# Nanobody variants against a Hyphomicrobiales aldo/keto reductase

The target was an aldo/keto reductase from Hyphomicrobiales.

Target sequence: MADVGAAVRAAGIARSQIFITTKVWVSNYSGSRFMASVDQSLADLQTDYIDLLLVHWPHGGASIAEQIEGLNRAVESGRVRHIGVSNYNSEMLRAATALSKHLLITNQVEYHPFLDQSAVLAQLAAERSSLMAYCGMAVGRVFETDLLASIAARRQRSVAQVVLRWLIQQERGVALSRTENIERIRSNTRIFDFLLTDDEMAAISALGAPGSRIVNPPHLAPDWD

Starting nanobody sequence: QVQLQESGGGLVQPGGSLTLSCAASGYTYNIIEMGWFRQAPGKENEGVAAIDTGSGRATYADSVKGRFTISRDNAKDTVYLRMNSLKPEDTAIYYCASKSLLFAELNIYAYWGQGTQVTVSS

Predicted structure:
């Protein structure tokens, strides 16, 4: 958190030129700790607003109702511009949407070619929200995959560019998370000047396999769809 | 894909008022901010007003503060620009634009309307 604020100031980038996402950890969901966590994030970033605030995990801290109440208070106070959730399954998304007075614009979840998120994507479409992907490179597994390498060669792109293109080209789009550093995203502007064919999109999506989830901490993660 | 459609432009006398509308359609779920830009003849495009779709926070160019108001219909994907006390200097093509969550890290207006003409003539 503080490292991001310091890096922005060192580079001379105006605050309005960047989109900052931060999360509330599960131990801070209850009572006054929720807003205190938001205020600490603002202090660490040396800014008076955050662009997107997420809760980190559905379990381990407080009820979904308390989490959503905290998110709503944060956006109503003017400290954050947008709110969303992370690591919610489809049932939790439905419950959260029914509880929230403000749009939850995203659910940030693990998503890459090897992990099927069809159920979460369908629920997000029904809730008029978007998936934000983390671990999009599957901790390097994408670079060991012959199909992705062959598409990259045909398109004269890197495997990373093919995967990023696959994410943003999906029907409703998939947002990229901050797990990609800012420099990588800016240097990968070559993901907007080409398209994958329908066959290439389908082939990448077909890489999904059971047991491919990487991030699944006990006591925090939900029962997945 | 998001499509933006402006309406409400026209000819008005100095001191008059107009309200512009911008209706968004398509995959509007990803819209995080909507804004108005204008381009006067021989001038570069300039930002006029913007509204954040989550918090409702509005920002304005100095040249329009106190005269223009941006607002959003919470039930619809539509923003309005109410323009009061119009001056000949406000004559321009007004464009609606939006930022998308998909490209939030780039912080760009990814989708633009076709524009609507506002003419303030004495």
């Amino acid at each position: 958190m503080a490292d991001v604020g310091a890096a922005v100031r060192a580079a001379g980038i105006a605050r309005s030129q960047i989109f900052i996402t931060t999360k509330v950890w599960v131990s801070n969901y209850s009572g006054s700790r929720f807003m205190a966590s938001v205020d600490q994030s603002l202090a660490d970033l040396q800014t008076d607003y955050i662009d997107l605030l997420l809760v980190h995990w559905p379990h381990g801290g407080a009820s979904i109702a308390e989490q959503i109440e905290g998110l709503n208070r944060a956006v109503e106070s003017g400290r954050v511009r947008h709110i969303g959730v992370s690591n919610y399954n489809s049932e939790m998304l439905r419950a959260a949407t029914a509880l929230s007075k403000h749009l939850l614009i995203t659910n940030q979840v693990e998503y890459h070619p090897f992990l099927d998120q069809s159920a979460v994507l369908a629920q997000l479409a029904a809730e008029r929200s978007s998936l934000m992907a983390y671990c999009g490179m599957a901790v390097g597994r994408v670079f060991e995959t012959d199909l992705l390498a062959s598409i990259a060669a045909r398109r004269q792109r890197s495997v990373a560019q093919v995967v990023l293109r696959w994410l943003i080209q999906q029907e409703r789009g998939v947002a990229l998370s901050r797990t990609e550093n800012i420099e990588r995203i800016r240097s990968n502007t070559r993901i907007f000047d080409f398209l994958l064919t329908d066959d290439e999109m389908a082939a990448i999506s077909a890489l999904g396999a059971p047991g491919s989830r990487i991030v699944n901490p006990p006591h925090l993660a939900p029962d997945w769809d | 894909q998001v499509q933006l459609q402006e309406s409400g432009g026209g000819l008005v006398q100095p001191g008059g008022s107009l309200t512009l509308s911008c209706a968004a359609s398509g995959y509007t779920y990803n819209i995080i901010e909507m804004g108005w830009f204008r381009q006067a003849p021989g001038k570069e495009n300039e930002g006029v007003a913007a509204i954040d779709t989550g918090s409702g926070r509005a920002t304005y160019a100095d040249s329009v503060k106190g005269r223009f108001t941006i607002s959003r219909d919470n039930a619809k994907d539509t923003v309005y620009l109410r323009m009061n006390s119009l001056k000949p200097e406000d004559t321009a093509i007004y464009y609606c634009a939006s930022k998308s969550l998909l490209f939030a890290e780039l912080n760009i207006y990814a989708y633009w309307g076709q524009g609507t003409q506002v003419t303030v003539s004495s």

All structures and outcomes here were computed predictions, not laboratory measurements.

## p.Leu101Tyr

Tyrosine replaced the binder's CDR3 Leu101, which lay against target Ile105, Thr106, Met132 and Ala175. The change was predicted to destabilize the complex greatly and was dropped. The variant could not be placed reliably, so its contacts were unknown. The largely nonpolar patch may have lacked room for a bulky ring with a hydroxyl.

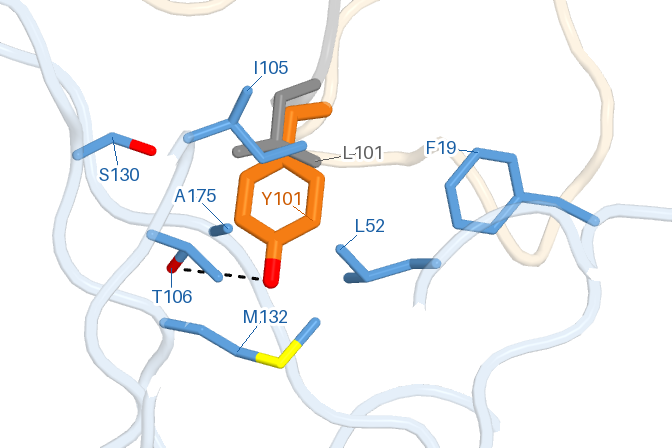
The p.Leu101Tyr site, with the old side chain in gray, the new one in orange, and target residues including Ile105, Met132 and Ala175 in blue. In every panel, a dashed line is a polar contact in that particular model; a bond that most other predictions lack is treated as absent in the text.

## p.Asn30Ser + p.Ser55Val

CDR1 Asn30 hydrogen-bonded to target Ser130 and the Arg172 backbone, while CDR2 Ser55 touched target Arg81 and shared a backbone hydrogen bond with it. Predicted binding was essentially unchanged by the pair, and the starting design remained the baseline. Ser30 only grazed Ser130, whereas Val55 met target Val75 and His102. New packing may have offset the lost hydrogen bonds.

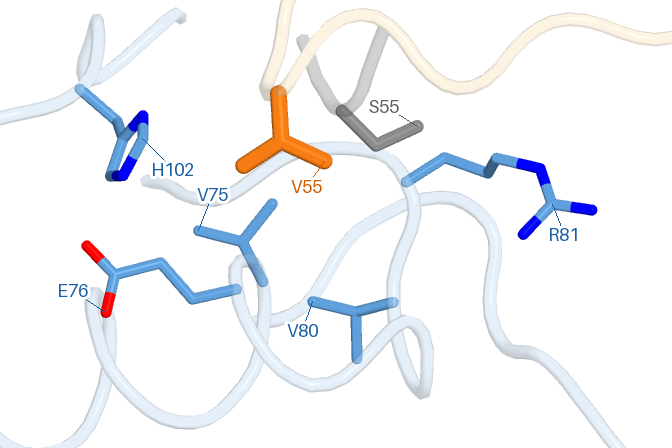
The p.Ser55Val site with target Val75, Arg81 and His102.

## p.Ile32Gln

Glutamine replaced CDR1 Ile32, which rested on target Phe19 and His82 and bonded to His82 through its backbone. The result was a large predicted loss, and isoleucine stayed. No reliable binding arrangement emerged. A flexible polar amide was probably a poor substitute for a hydrophobic group beside these rings.

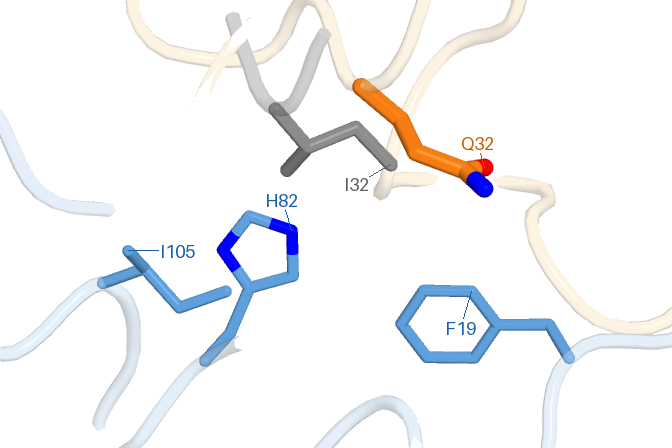
The p.Ile32Gln site with target Phe19, His82 and Ile105.

## p.Glu105Pro

CDR3 Glu105, which formed a salt bridge with target Arg178, became proline. This was computed to be highly favorable, and the variant became the baseline. Pro105 packed against target Leu176, Ser177 and Ile185, and binder Leu102 gained a backbone hydrogen bond with Leu176. Framework Asp77 lost its salt bridge to target Arg128. Proline restricts backbone rotation and may have held CDR3 in a shape worth more than the lost charge pairs.

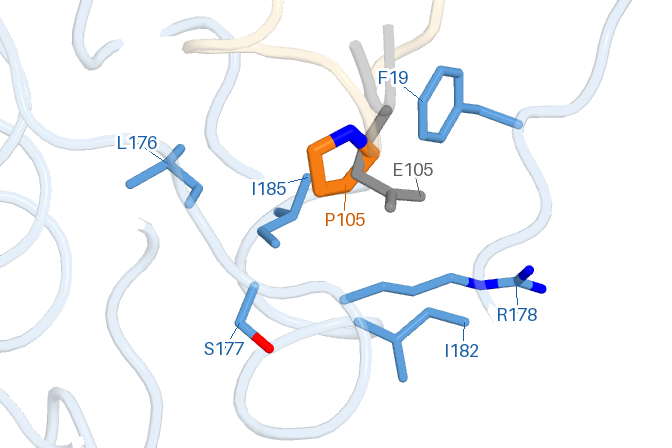
The p.Glu105Pro site with target Leu176, Ser177, Arg178 and Ile185.

## p.Ile32Tyr

Tyrosine took the place of binder Ile32 against target Phe19 and His82. Predicted binding was reduced, and the baseline stood. Tyr32 kept those contacts, but the binder shifted, restoring its Asp77 salt bridge while losing the bond from Leu102 to target Leu176 and some CDR3 packing. In this setting, fitting the larger ring may have come at CDR3's expense.

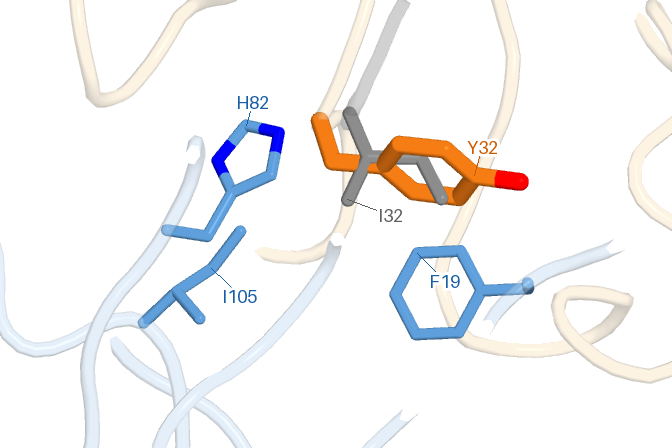
The p.Ile32Tyr site with target Phe19, His82 and Ile105.

## p.Tyr29Phe + p.Thr53Ile

CDR1 Tyr29 lay against target Arg128 and Ser129 and hydrogen-bonded to Arg172, while CDR2 Thr53 just brushed target His82. The variant was far inferior by the score and was discarded. Phe29 touched Arg128 and Arg172 without the hydrogen bond, Ile53 remained marginal, and binder Ser55 lost its backbone bond to target Arg81. Either the missing hydroxyl or a disturbed CDR2 could have been responsible.

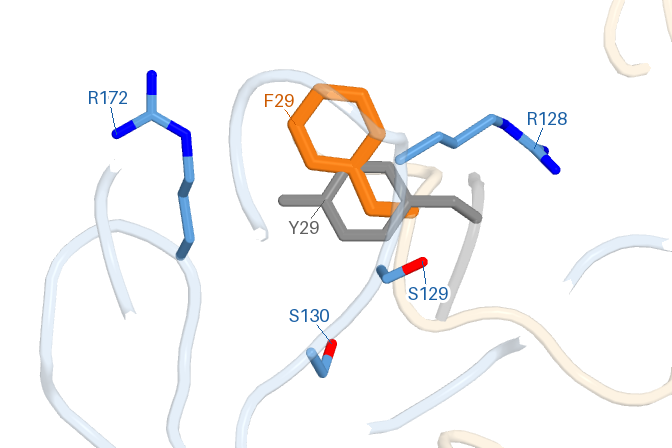
The p.Tyr29Phe site with target Arg128, Ser129 and Arg172.

## p.Phe103His

Histidine replaced CDR3 Phe103, which contacted target Ile168 and Phe192. The change was predicted to stabilize the complex and joined Pro105 in the baseline. His103 retained only Phe192, and the binder shifted. Its CDR1 Tyr27 now hydrogen-bonded to the backbones of target Gln169 and Gln170 and touched Gly173, although some packing elsewhere was lost. The benefit may have come from this repositioning more than from the smaller ring's own contact.

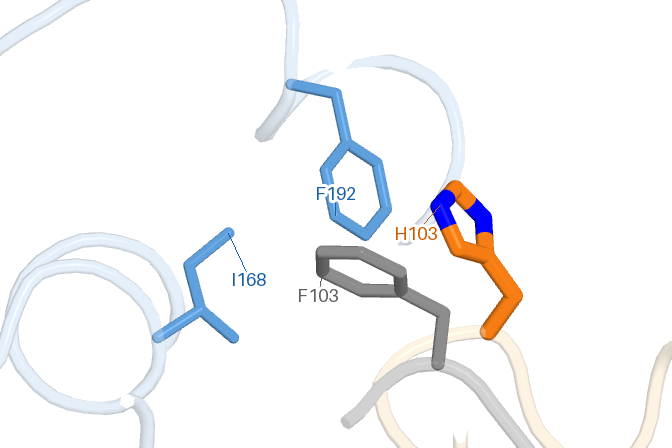
The p.Phe103His site with target Ile168 and Phe192.

## p.Asn30Arg + p.Asn107Gly

Binder Asn30 hydrogen-bonded to target Ser130, and CDR3 Asn107 bonded to the backbones of target Ser16 and Gln17 while lying along Gln17, Ile18 and Phe19. Replacing both was computed to be highly unfavorable, and neither change was kept. Arg30 touched target Gly173, Gly107 made no lasting contact, and binder Tyr27 lost its recent hydrogen bonds. Removal of the Asn107 anchor was a plausible cause, though the bulky arginine could also have contributed.

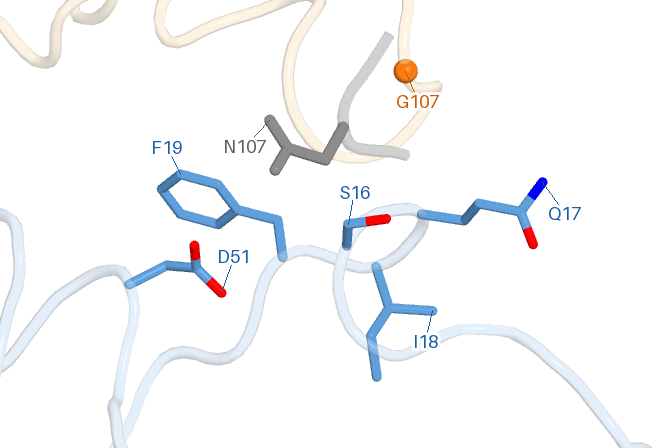
The p.Asn107Gly site with target Ser16, Gln17, Ile18 and Phe19.

## p.Pro105Gln

Binder Pro105, which in this baseline shared a backbone hydrogen bond with target Phe19, became glutamine. Predicted binding was sharply reduced, so proline stayed. Gln105 touched target Phe19 and Ile182 and formed hydrogen bonds with Leu176 and Arg186, but the binder moved and its Tyr27 lost the bonds to target Gln169 and Gln170. The added local contacts apparently could not make up for a less constrained loop.

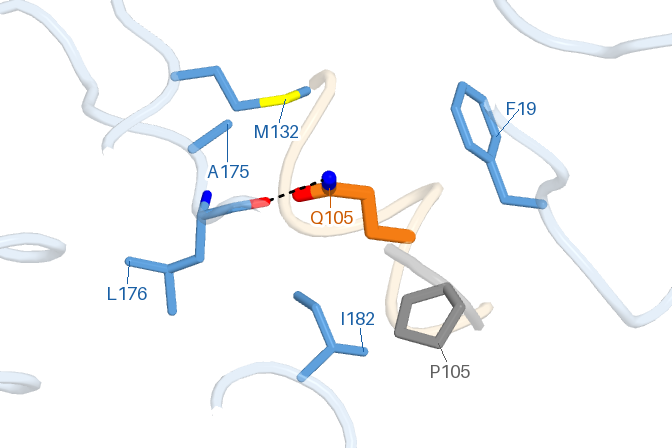
The p.Pro105Gln site with target Phe19, Leu176 and Ile182.

## p.Ser55Lys + p.Leu102Ile

Binder Ser55 skimmed target Val75, Arg81 and His82, and CDR3 Leu102 rested on target Gly173, Val174 and Ala175. A large predicted loss followed these changes, leaving the baseline in place. Lys55 touched target Glu76 and bonded to its backbone, while Ile102 kept leucine's partners and added target Ile168. These contacts did not explain the result. Binder Tyr27 traded its bonds to target Gln169 and Gln170 for one to Glu171, which may have mattered.

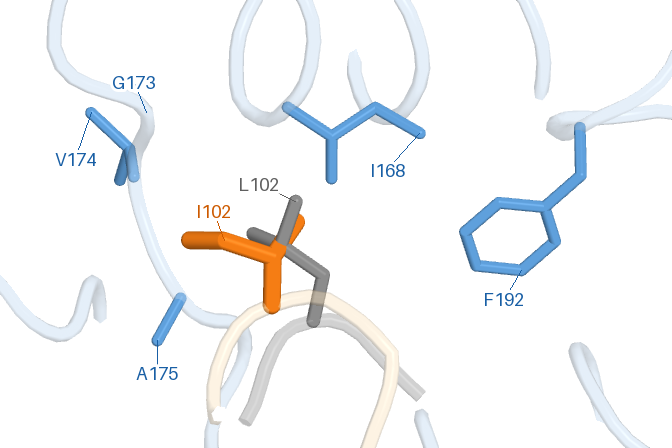
The p.Leu102Ile site with target Ile168, Gly173, Val174 and Ala175.

## p.Pro105Gly

Glycine replaced binder Pro105, the backbone partner of target Phe19. This variant was far inferior by the score and was set aside. Gly105 made only glancing contact with target Asn181 and Arg184, and binder Tyr27 again lost its bonds to target Gln169 and Gln170. That glutamate, glutamine and glycine all trailed proline suggested a need for backbone rigidity here.

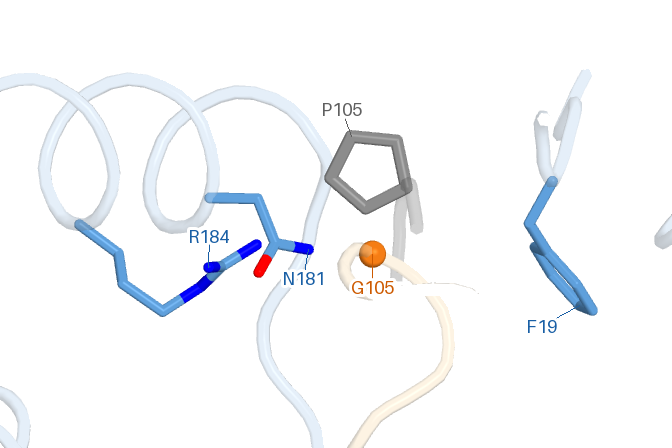
The p.Pro105Gly site with target Phe19, Asn181 and Arg184.

## p.Ile32Tyr + p.Ser55Tyr

Tyrosines replaced binder Ile32, on target Phe19 and His82, and binder Ser55, in faint contact with target Val75, Arg81 and His82. Predicted binding was improved, and both changes entered the baseline. Tyr32 kept the packing without the backbone bond to His82, while Tyr55 covered target Val75, Glu76 and His102. Binder Arg57 gained a bond to the Val75 backbone, although CDR3 Leu101 and Leu102 lost some packing. Because Tyr32 alone had been unfavorable, the broad Tyr55 ring was a plausible source of the gain, but the baseline had since changed and neither could be credited separately.

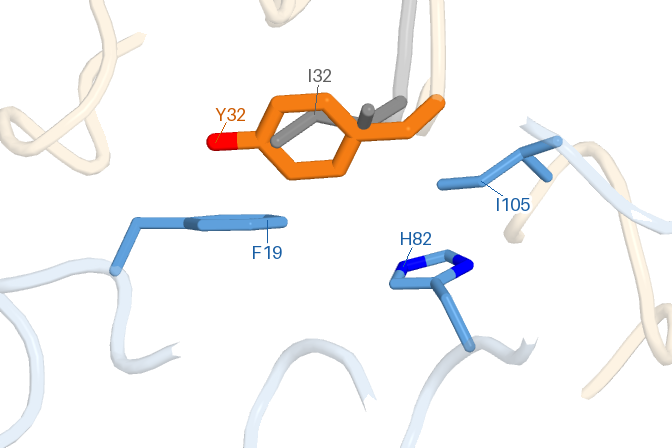
The p.Ile32Tyr site with target Phe19, His82 and Ile105.

## p.Tyr32Gly + p.Leu106Thr

Binder Tyr32 sat against target Phe19 and His82, and CDR3 Leu106 scarcely reached target Gln17 and Phe19. Together the changes were predicted to destabilize the complex severely, and they were dropped. Gly32 offered only a backbone bond to His82, and Thr106 stayed peripheral. Lost packing at position 32 seemed the likelier cause, although it was not tested alone.

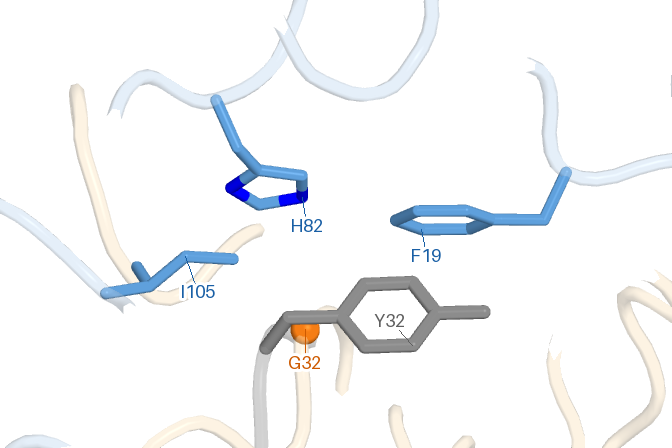
The p.Tyr32Gly site with target Phe19, His82 and Ile105.

## p.Tyr32Phe

This change removed the hydroxyl from binder Tyr32, beside target Phe19 and His82. Predicted binding was about the same, and tyrosine was retained. Phe32 kept both partners, and binder Asn30 and Asn107 gained hydrogen bonds to the target's Arg172 backbone and Asp51, respectively. The ring therefore appeared to matter more than its hydroxyl.

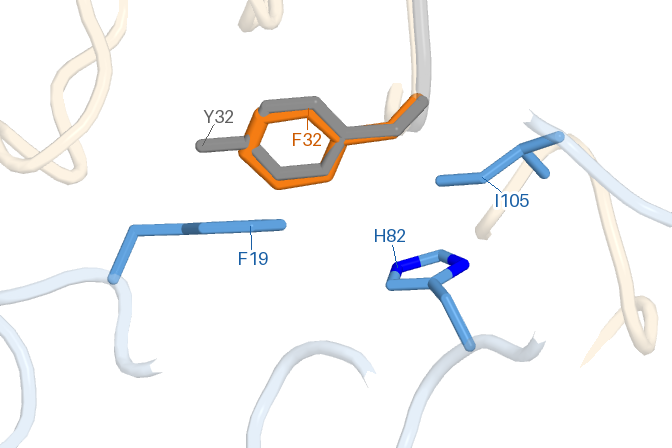
The p.Tyr32Phe site with target Phe19, His82 and Ile105.

## p.Ile32Tyr + p.Ser55Tyr + p.Phe103His + p.Glu105Pro

The best design carried these four changes. It showed a large predicted gain over the start, and its interface was modelled with confidence.

Final nanobody sequence: QVQLQESGGGLVQPGGSLTLSCAASGYTYNIYEMGWFRQAPGKENEGVAAIDTGYGRATYADSVKGRFTISRDNAKDTVYLRMNSLKPEDTAIYYCASKSLLHAPLNIYAYWGQGTQVTVSS

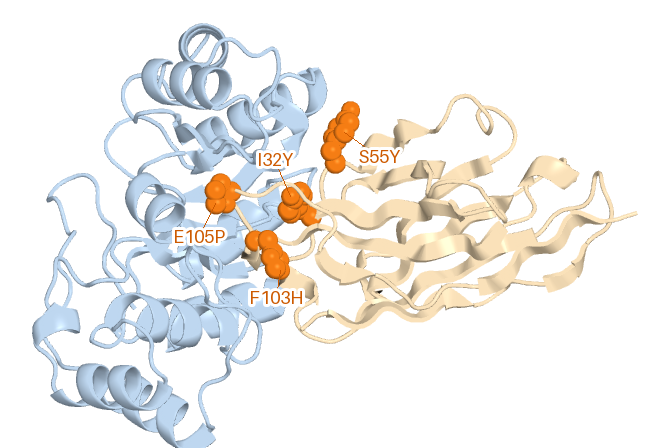
The whole final complex, with the target in pale blue, the binder in pale orange, and side chains that differ from the start as orange spheres.

In the binder's CDR3, the predictions most clearly favored a rigid proline at 105, near target Phe19. They also preferred histidine to phenylalanine at 103, against target Phe192, and leucine to tyrosine at 101, against target Phe19 and Ile105. Binder position 32 called for a substantial hydrophobic surface on target Phe19 and His82: isoleucine was preferred early, while tyrosine and phenylalanine served about equally alongside Tyr55 and His103.

Paired changes gave less certain support to binder Tyr55 on target Val75 and Glu76, Leu102 by target Gly173, Tyr29 by target Arg128, and Asn107 bonded to the target's Ser16 and Gln17 backbones.

The predictions disfavored tyrosine at binder position 101, glutamine at 32, and every tested alternative to Pro105, as well as combinations that put glycine at 32 or 107, arginine at 30 or lysine at 55. Variants that cost binder Tyr27 its bonds to the target's Gln169 and Gln170 backbones were all computed to be unfavorable, even when they added contacts elsewhere.